# Questioning an antibody Fv against RaiA

The target is the ribosome-associated translation inhibitor RaiA from Nitrospirales.

Target sequence: MDEQSLDVKIESRNVGMTPRWKAEIGRRTEALQTDTIRIIHARVTLTKNAHHKKGADNAEALVVVTLPRRRTVTARKESKTFEEAIRSAFQAIEHELEKIEEKRLARNAKAIAKKTEKAMLLTAV

Starting design, VH then VL, each numbered sequentially from its own first residue: VH: EVQLVQSGAEVKKPGASVKVSCKASGYTSSSDLVYWVRQAPGQGLEWIGEIFTYNGKTNFNEKFKSRATLTVDTSTSTAYLELSSLRSEDTAVYYCARYSDEIYWGQGTLVTVSS VL: DIQMTQSPSSLSASVGDRVTITCKASQNIDSNLAWFQQKPGKAPKGLIYSASKLYSGVPSRFSGSGSGTDFTLTISSLQPEDFATYYCQQELTDPYTFGQGTKVEIK

Here is the predicted structure of the unmutated complex.
Amino acid sequence: MDEQSLDVKIESRNVGMTPRWKAEIGRRTEALQTDTIRIIHARVTLTKNAHHKKGADNAEALVVVTLPRRRTVTARKESKTFEEAIRSAFQAIEHELEKIEEKRLARNAKAIAKKTEKAMLLTAV
Amino acid sequence: EVQLVQSGAEVKKPGASVKVSCKASGYTSSSDLVYWVRQAPGQGLEWIGEIFTYNGKTNFNEKFKSRATLTVDTSTSTAYLELSSLRSEDTAVYYCARYSDEIYWGQGTLVTVSS
Amino acid sequence: DIQMTQSPSSLSASVGDRVTITCKASQNIDSNLAWFQQKPGKAPKGLIYSASKLYSGVPSRFSGSGSGTDFTLTISSLQPEDFATYYCQQELTDPYTFGQGTKVEIK
Repeated sequence: MDEQSLDVKIESRNVGMTPRWKAEIGRRTEALQTDTIRIIHARVTLTKNAHHKKGADNAEALVVVTLPRRRTVTARKESKTFEEAIRSAFQAIEHELEKIEEKRLARNAKAIAKKTEKAMLLTAV
Repeated sequence: EVQLVQSGAEVKKPGASVKVSCKASGYTSSSDLVYWVRQAPGQGLEWIGEIFTYNGKTNFNEKFKSRATLTVDTSTSTAYLELSSLRSEDTAVYYCARYSDEIYWGQGTLVTVSS
Repeated sequence: DIQMTQSPSSLSASVGDRVTITCKASQNIDSNLAWFQQKPGKAPKGLIYSASKLYSGVPSRFSGSGSGTDFTLTISSLQPEDFATYYCQQELTDPYTFGQGTKVEIK
């Protein structure tokens, strides 16, 4: 299942790309995968927004995660530092993936309950 | 704990190639970023390039781009630097460094290029 | 390429001294600076990243400061094990260049 590398594209705009950011992005991207959520592709873009006023949050991290059947989950965060922006963006992605998993589990519970009800009706005779 | 163990010292003639290995043991993330750095005798440190272990993407110092190849074998947790068309000025200790939650360094590999 | 210039190239100091090493970048690197310690015959060891943050296990006598182009590594009370060469490295953009090093020797 993990024999194939997760496809991650990391890019930057108006800012360099430090080894620490690359390593953190890689770790956080891999940690998004679970037994029930498969990540097809991840794109992380770091942007320094040049037009913000001094003291404003001008470090942007955009994380776009592609799931099966062309579904995407996106988070964009701005902070005073890229470290904080990256952390916040991935936390938002994790939260959205948890919601997707919760909805899947709820649908499975309904399907199981429906099958059980049907089976009980068939054996009531 | 993470440990990086590099291959042994090598002596090469000008024009030859060398391949240095860097094997990680202990905790390793599939998302590590591996740097290669060299240090000529009595000199400072020079960044050669990097490889992102989980997808194999590389970036190089332009000085080395035409002669350097970085690869990773994830099944053995080993990174490789191959440097071709060696010259005497390539004589140096070659280090790997692995970024994860910390930074870990290999012990270094001396490559001597002499006629 | 971003050039990194360290001062001094070498210094002699006694145990207990406060040691200050500077590093200047040829252009603004914000806080994307690391400091490394290297003892003779050994690999470099990470001390500081992001200009002022200590790697795990690094003694608190080491501190870093600065942003933009001017950075400082300080050893508040030099210990016998601190005799080494110290390097800064900019981590903003490739090639991730190093300073030329500062050798700290016992007086």

Everything said here about structure and binding is computed, not measured.

## 1. S100D (VH) / E91Y (VL)

The starting design is the current lead. What happens if CDR-H3 gains a negative charge through S100D, while CDR-L3 trades one for an aromatic ring through E91Y?

Result: The variant ranks worse, and the lead stays. In the lead, VL E91 forms a salt bridge with target R20 and also contacts T18 and P19; VH S100 only grazes R27. The model finds no reliable placement for the variant, so its new contacts can't be read. Losing the negative charge opposite R20 is a likely cost, though the pair is not separated.

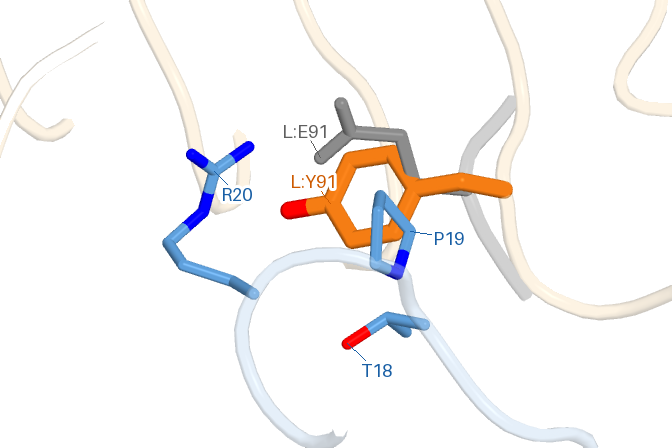
Close-up of VL E91Y, laid onto the earlier design's pose, near target T18, P19 and R20, with the old side chain gray, the new one orange and the target blue. Throughout, dashed lines are the polar contacts of just the one model drawn; a bond that most other predictions lack is treated as absent in the text.

## 2. S29V / L33I (VH)

Both mutations sit in CDR-H1. Can a small polar residue become nonpolar at 29, and can leucine become its isomer at 33?

Result: This variant is less likely to bind, by the model, and is dropped. VH L33 rests against target P19, K22 and A23 in the lead, while S29 has only slight contact with R27. Isoleucine is as nonpolar as leucine, and no trustworthy pose emerges, so the contacts don't explain the loss.

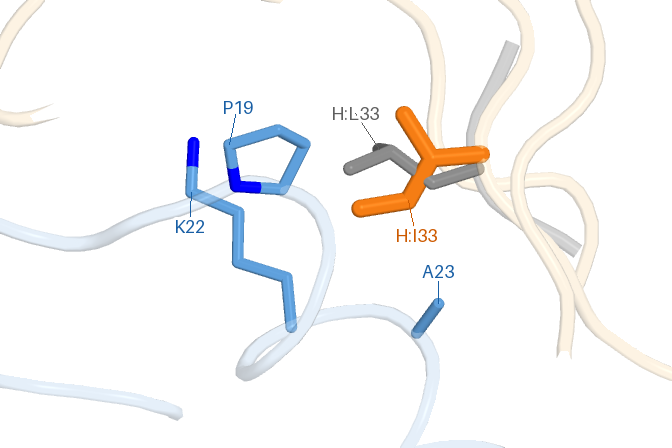
Close-up of VH L33I near target P19, K22 and A23.

## 3. Y99H (VH) / Y55E (VL)

Suppose CDR-H3 swaps a tyrosine for the smaller ring of histidine, and CDR-L2 swaps one for glutamate. Does the balance shift?

Result: Hardly; the variant ranks about level with the lead, which is kept. VH Y99 touches target P19 and R20, whereas H99 keeps only P19. VL Y55 hydrogen-bonds to R20, and E55 replaces that with a salt bridge. One contact lost and one strengthened may roughly cancel.

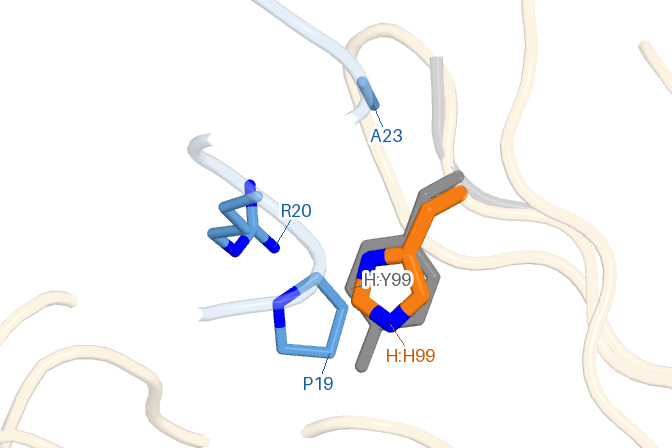
Close-up of VH Y99H near target P19, R20 and A23.

## 4. S30K / K57P / Y99R (VH) / D30K (VL)

Four mutations now touch four loops: CDR-H1, H2, H3 and L1. Three of them bring in a positive charge. How does the target take it?

Result: Binding is predicted to diminish, so the lead is unchanged. There, VH S30 hydrogen-bonds to target E30, VH Y99 contacts P19 and R20, and VL D30 pairs with K48; VH K57 only brushes V8 and K9. The variant's pose is uncertain. Repulsion is a plausible cause, since R99 would face R20 and K30 of VL would face K48, but no single mutation can be blamed.

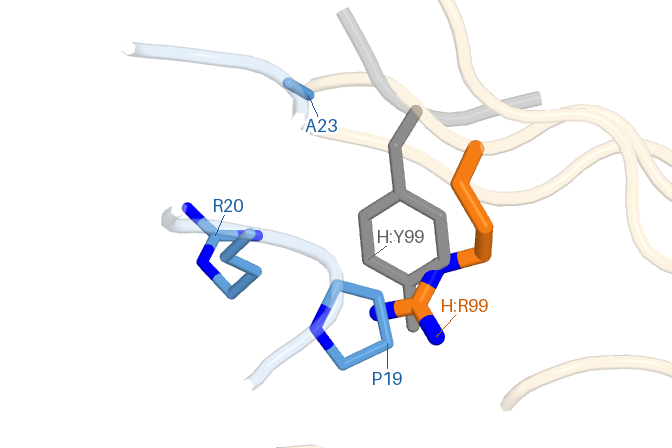
Close-up of VH Y99R near target P19, R20 and A23.

## 5. L33Y / Y35E (VH)

Within CDR-H1, what if the leucine at 33 becomes a tyrosine and the tyrosine at 35 becomes a glutamate?

Result: The model ranks this variant worse, and it is not carried forward. VH L33 normally lies on target P19, K22 and A23, and Y35 on P19. With the new side chains, no contact can be assigned with confidence. A charged group at 35 is probably a poor partner for nonpolar P19, although L33Y may contribute too.

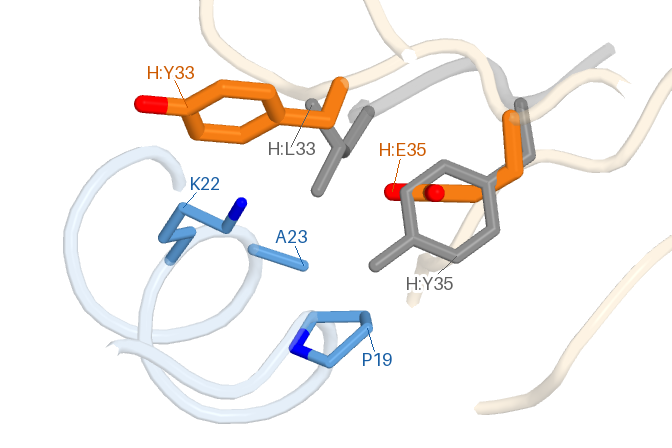
Close-up of VH L33Y and Y35E near target P19, K22 and A23.

## 6. S30Y (VH) / Y96D (VL)

Here CDR-H1 gains a large ring at 30 and CDR-L3 loses one at 96. Is that a fair exchange?

Result: Not by the model, which makes the variant less likely to bind; the lead holds. VL Y96 does several jobs there: it hydrogen-bonds to the backbone of target M17 and to K22, and it lies against M17 and P19. VH S30 hydrogen-bonds to E30. Aspartate has no ring to cover P19, which may matter, but the new pose is unclear and the two mutations are tested together.

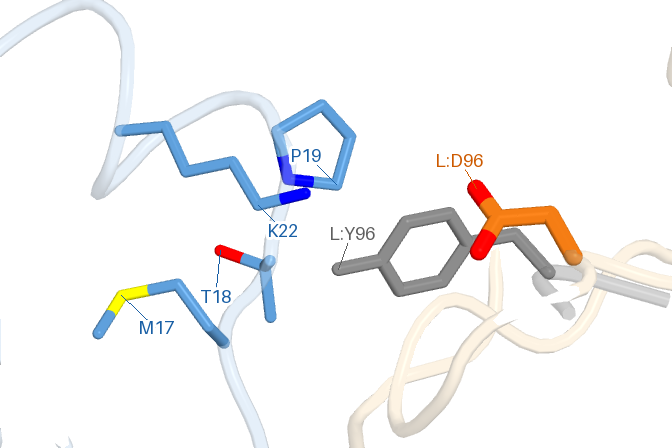
Close-up of VL Y96D near target M17, T18, P19 and K22.

## 7. K57Y / Y99H (VH)

Y99H returns in CDR-H3, this time beside K57Y in CDR-H2. Does the histidine fare as it did before?

Result: With this partner the variant ranks worse, and the lead remains. VH K57 makes only faint contact with target V8 and K9, and Y99 contacts P19 and R20. No dependable pose shows what replaces them. Since Y99H with VL Y55E held level, K57Y or the pairing may be responsible; the contacts don't settle it.

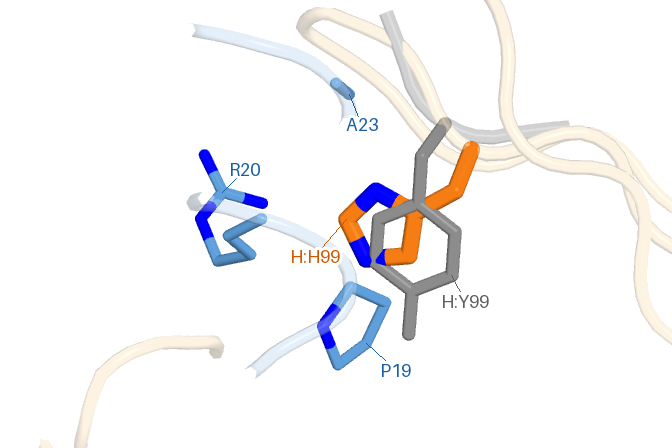
Close-up of VH Y99H near target P19, R20 and A23.

## 8. S29R (VH) / Y55Q (VL)

Can a long, positive arginine serve at 29 in CDR-H1 while CDR-L2 gives up a tyrosine for glutamine?

Result: Yes, the variant is more likely to bind, by the model, and becomes the current lead. The contacts don't explain why. VH R29 touches target R27 as lightly as S29 did, and VL Q55 loses the hydrogen bond Y55 made to R20. The gain belongs to the pair.

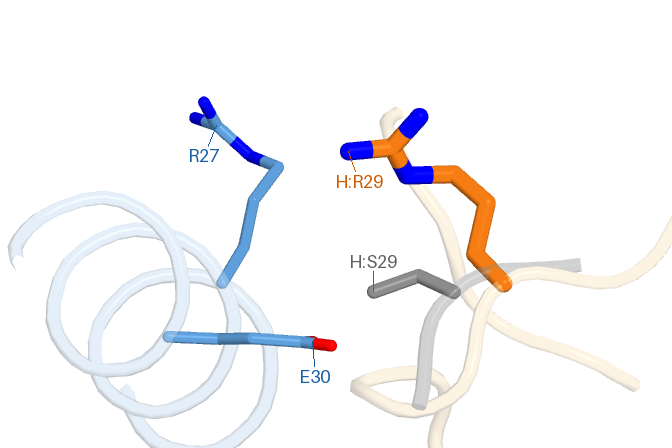
Close-up of VH S29R near target R27 and E30.

## 9. S30D / Y99P / I103L (VH) / Y49F (VL)

From the new lead, what do a charge in CDR-H1, a proline and a leucine in CDR-H3, and the loss of a hydroxyl at framework position 49 do together?

Result: Together they are predicted to diminish binding, and the lead is retained. VH D30 no longer holds target E30, a likely effect of like charges. VH P99 still meets P19 but gives up R20. VL F49 keeps its contact with R20, I103L has no steady contact before or after, and VH L33 gains A23. The four effects cannot be divided.

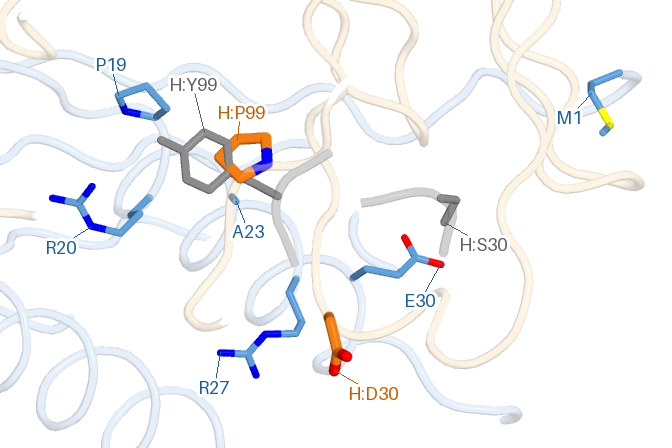
Close-up of VH Y99P and S30D near target M1, P19, R20, A23, R27 and E30.

## 10. Y54W (VH) / D30E (VL)

Would a bigger ring in CDR-H2 help, alongside a slightly longer acid in CDR-L1?

Result: The model sees no real change, so the lead stays. VH Y54 contacts target V8; W54 reaches I10 and G26 as well. VL E30 preserves the salt bridge with K48, as expected when the charge is kept. Wider contact at 54 brings no visible gain here.

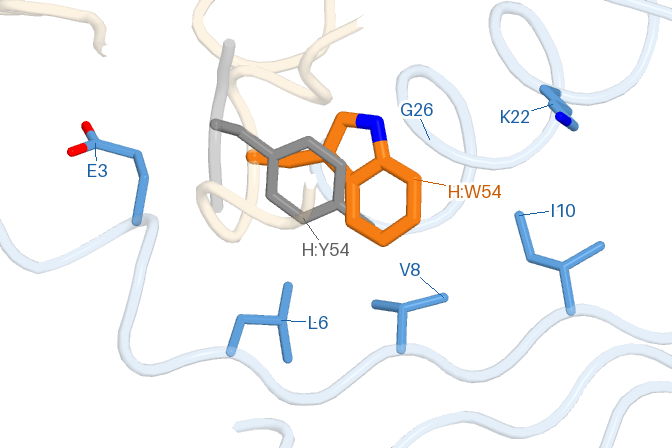
Close-up of VH Y54W near target E3, L6, V8, I10, K22 and G26.

## 11. E50W (VH) / T93S (VL)

What if CDR-H2 gives up its acid at 50 for a tryptophan, and CDR-L3 trims a threonine to serine?

Result: The variant ranks on a par with the lead, which is kept. VH E50 forms a salt bridge with target K22, and W50 lies against the same lysine instead. An aromatic surface may partly make up for the lost charge pairing. VL S93 loses a slight touch on G16, while VH Y54 gains E30 and VH I103 gains R20.

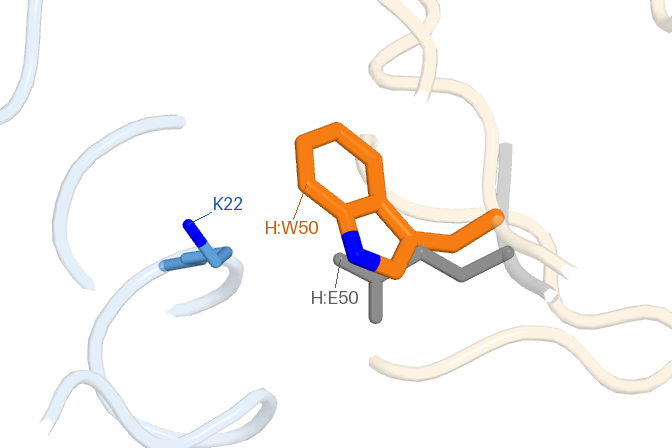
Close-up of VH E50W near target K22.

## 12. N59R (VH) / E91T (VL)

Now CDR-H2 gains a positive charge at 59, and CDR-L3 loses a negative one at 91. How much does charge count?

Result: The variant ranks far worse, and the lead is untouched. VL E91 contacts target P19 and forms a salt bridge with R20, which neutral threonine cannot do. VH N59 barely meets K22, and arginine would bring like charge there. A poorer charge match is the likely reason, but the pose is unreliable and the shares are unknown.

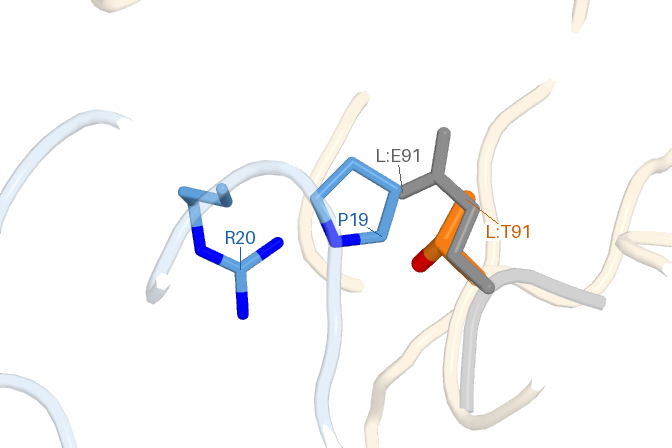
Close-up of VL E91T near target P19 and R20.

## 13. Y49E / Y96S (VL)

Can the light chain do without two tyrosines, one in the framework at 49 and one in CDR-L3 at 96?

Result: Binding is predicted to diminish sharply, and the lead stands. VL Y49 lies on target R20; Y96 contacts P19 and hydrogen-bonds to K22 and to the backbone of M17. No firm pose replaces these. Serine is too small to offer Y96's aromatic surface, a probable part of the loss, with Y49E's share unresolved.

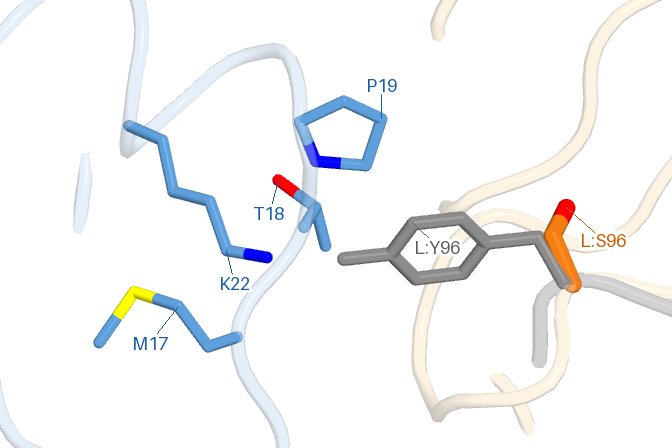
Close-up of VL Y96S near target M17, T18, P19 and K22.

## 14. S31L / L33F (VH)

Both mutations enlarge nonpolar surface in CDR-H1. Does the target have a use for it?

Result: It appears so: the variant ranks far better and becomes the current lead. VH S31 contacts target G26 and R27, while L31 covers V8, G26, T29 and E30. F33 shifts from P19 to K22. Elsewhere, VH R29 gains E30 and Y54 gains Q4. The broader nonpolar contact of L31 is a reasonable explanation, though the two mutations arrive together.

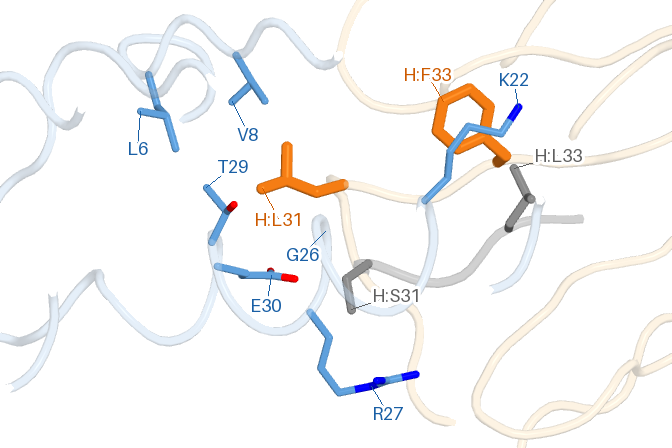
Close-up of VH S31L and L33F near target L6, V8, K22, G26, R27, T29 and E30.

## 15. S30A / F33L / Y54E (VH) / D30E (VL)

What follows if 33 returns to leucine, CDR-H1 loses a hydroxyl at 30, CDR-H2 takes an acid at 54, and CDR-L1 lengthens its own?

Result: The variant is much less likely to bind, by the model, and the lead is kept. VH Y54 contacts target Q4 and L6 and hydrogen-bonds to the L6 backbone; E54 instead sits near E30, a like charge and a probable penalty. VH L33 regains P19 and keeps K22, and VL E30 pairs with K48. VH A30 makes no steady contact, R29 loses R27 and E30, and L31 loses V8. Credit and blame stay shared.

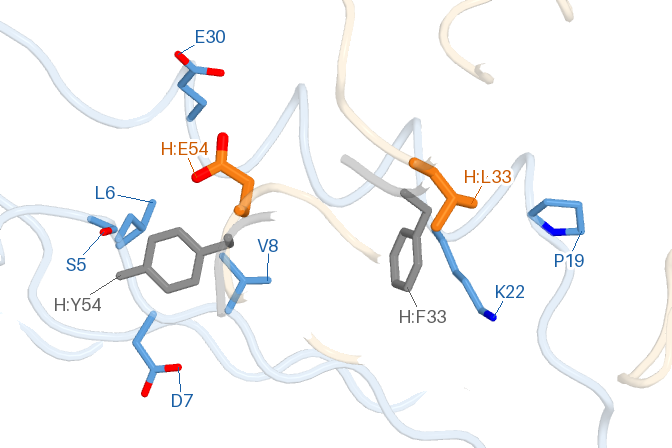
Close-up of VH Y54E and F33L near target S5, L6, D7, V8, P19, K22 and E30.

## 16. L31S (VH) / Q55H (VL)

If leucine 31 reverts to serine in CDR-H1, can new hydrogen bonds pay for it, with histidine placed in CDR-L2?

Result: They do not seem to; the variant ranks far worse, and the lead survives. VH S31 hydrogen-bonds to target E30 through both backbone and side chain, but loses V8 and T29. VH Y54 also loses Q4 and its bond to the L6 backbone, despite a new bond from N55 to the V8 backbone. VL H55 touches R20 as lightly as Q55. The lost nonpolar contact at 31 is the likelier cause.

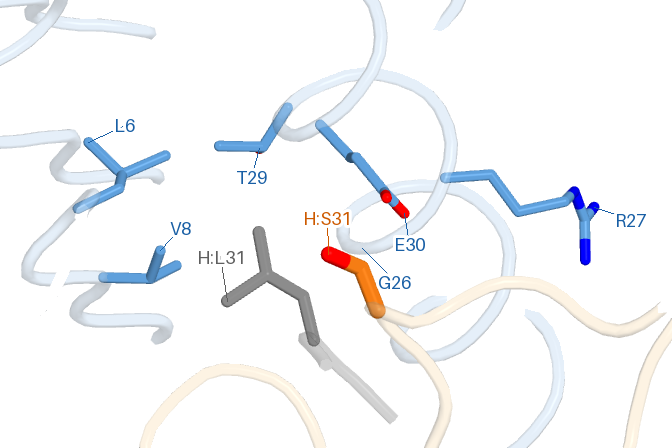
Close-up of VH L31S near target L6, V8, G26, R27, T29 and E30.

## 17. Y54N / N55G / I103V (VH) / K53V (VL)

Finally, can CDR-H2 work with a smaller amide at 54 and a bare glycine at 55, alongside small nonpolar changes in CDR-H3 and CDR-L2?

Result: The model predicts a boost, and this variant becomes the current lead. VH N54 hydrogen-bonds to the backbone of both target L6 and V8 and contacts V8, where Y54 bonded to L6 alone and touched Q4. That extra polar pairing may help. G55 gives up a slight touch on V8, V103 grazes R20, VL V53 makes no steady contact, and VH F52 gains I10. The gain is for all four.

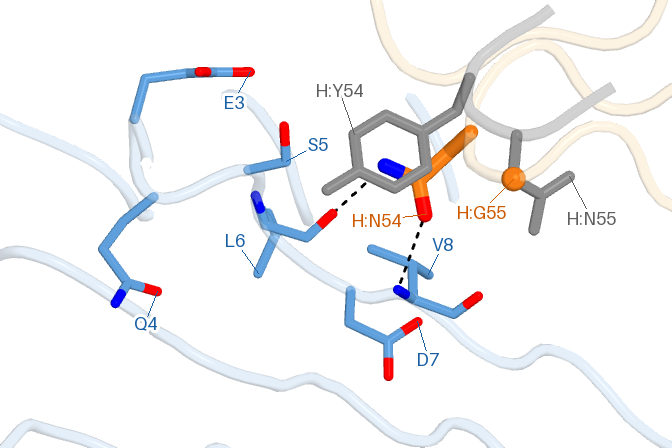
Close-up of VH Y54N and N55G near target E3, Q4, S5, L6, D7 and V8.

## What this target wants from a binder

The last variant is the overall best, predicted to bind far better than the start.

Final design, VH then VL: VH: EVQLVQSGAEVKKPGASVKVSCKASGYTRSLDFVYWVRQAPGQGLEWIGEIFTNGGKTNFNEKFKSRATLTVDTSTSTAYLELSSLRSEDTAVYYCARYSDEVYWGQGTLVTVSS VL: DIQMTQSPSSLSASVGDRVTITCKASQNIDSNLAWFQQKPGKAPKGLIYSASVLQSGVPSRFSGSGSGTDFTLTISSLQPEDFATYYCQQELTDPYTFGQGTKVEIK

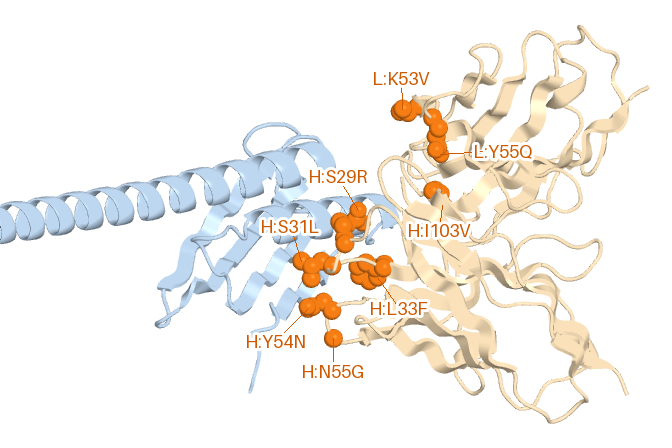
The whole final complex, with the target pale blue, the binder pale orange, and the side chains that differ from the start as orange spheres.

The predictions favor a nonpolar CDR-H1. Leucine at VH 31 has the strongest support: it arrives with a large gain, and its reversal accompanies a large loss. Phenylalanine at 33 looks favorable, but never alone. Serine at 30 is worth keeping for its hydrogen bonds to target E30; every replacement tried there falls in a losing combination. Tyrosine at 35 suits P19.

In CDR-H2, position 54 does best with a side chain that can hydrogen-bond to the L6 and V8 backbone, and an acid near E30 looks unwise. Phenylalanine at 52 covers V8 and I10. Glutamate at 50 pairs with K22, though tryptophan holds level. In CDR-H3, tyrosine at 99 meets P19 and R20; histidine gives mixed results.

On the light chain, the predictions favor glutamate at 91 for R20, and tyrosine at 96 for P19, K22 and the M17 backbone. Tyrosine at 49 also meets R20. L92 contacts G16 and bonds backbone to backbone with M17, but is never varied. Position 55 looks tolerant.

Above all, avoid adding positive charge opposite R20, K22 or K48, negative charge beside E30, or polar replacements for the leucine at VH 31. Most of these lessons come from combined mutations, so they remain leads to test one at a time.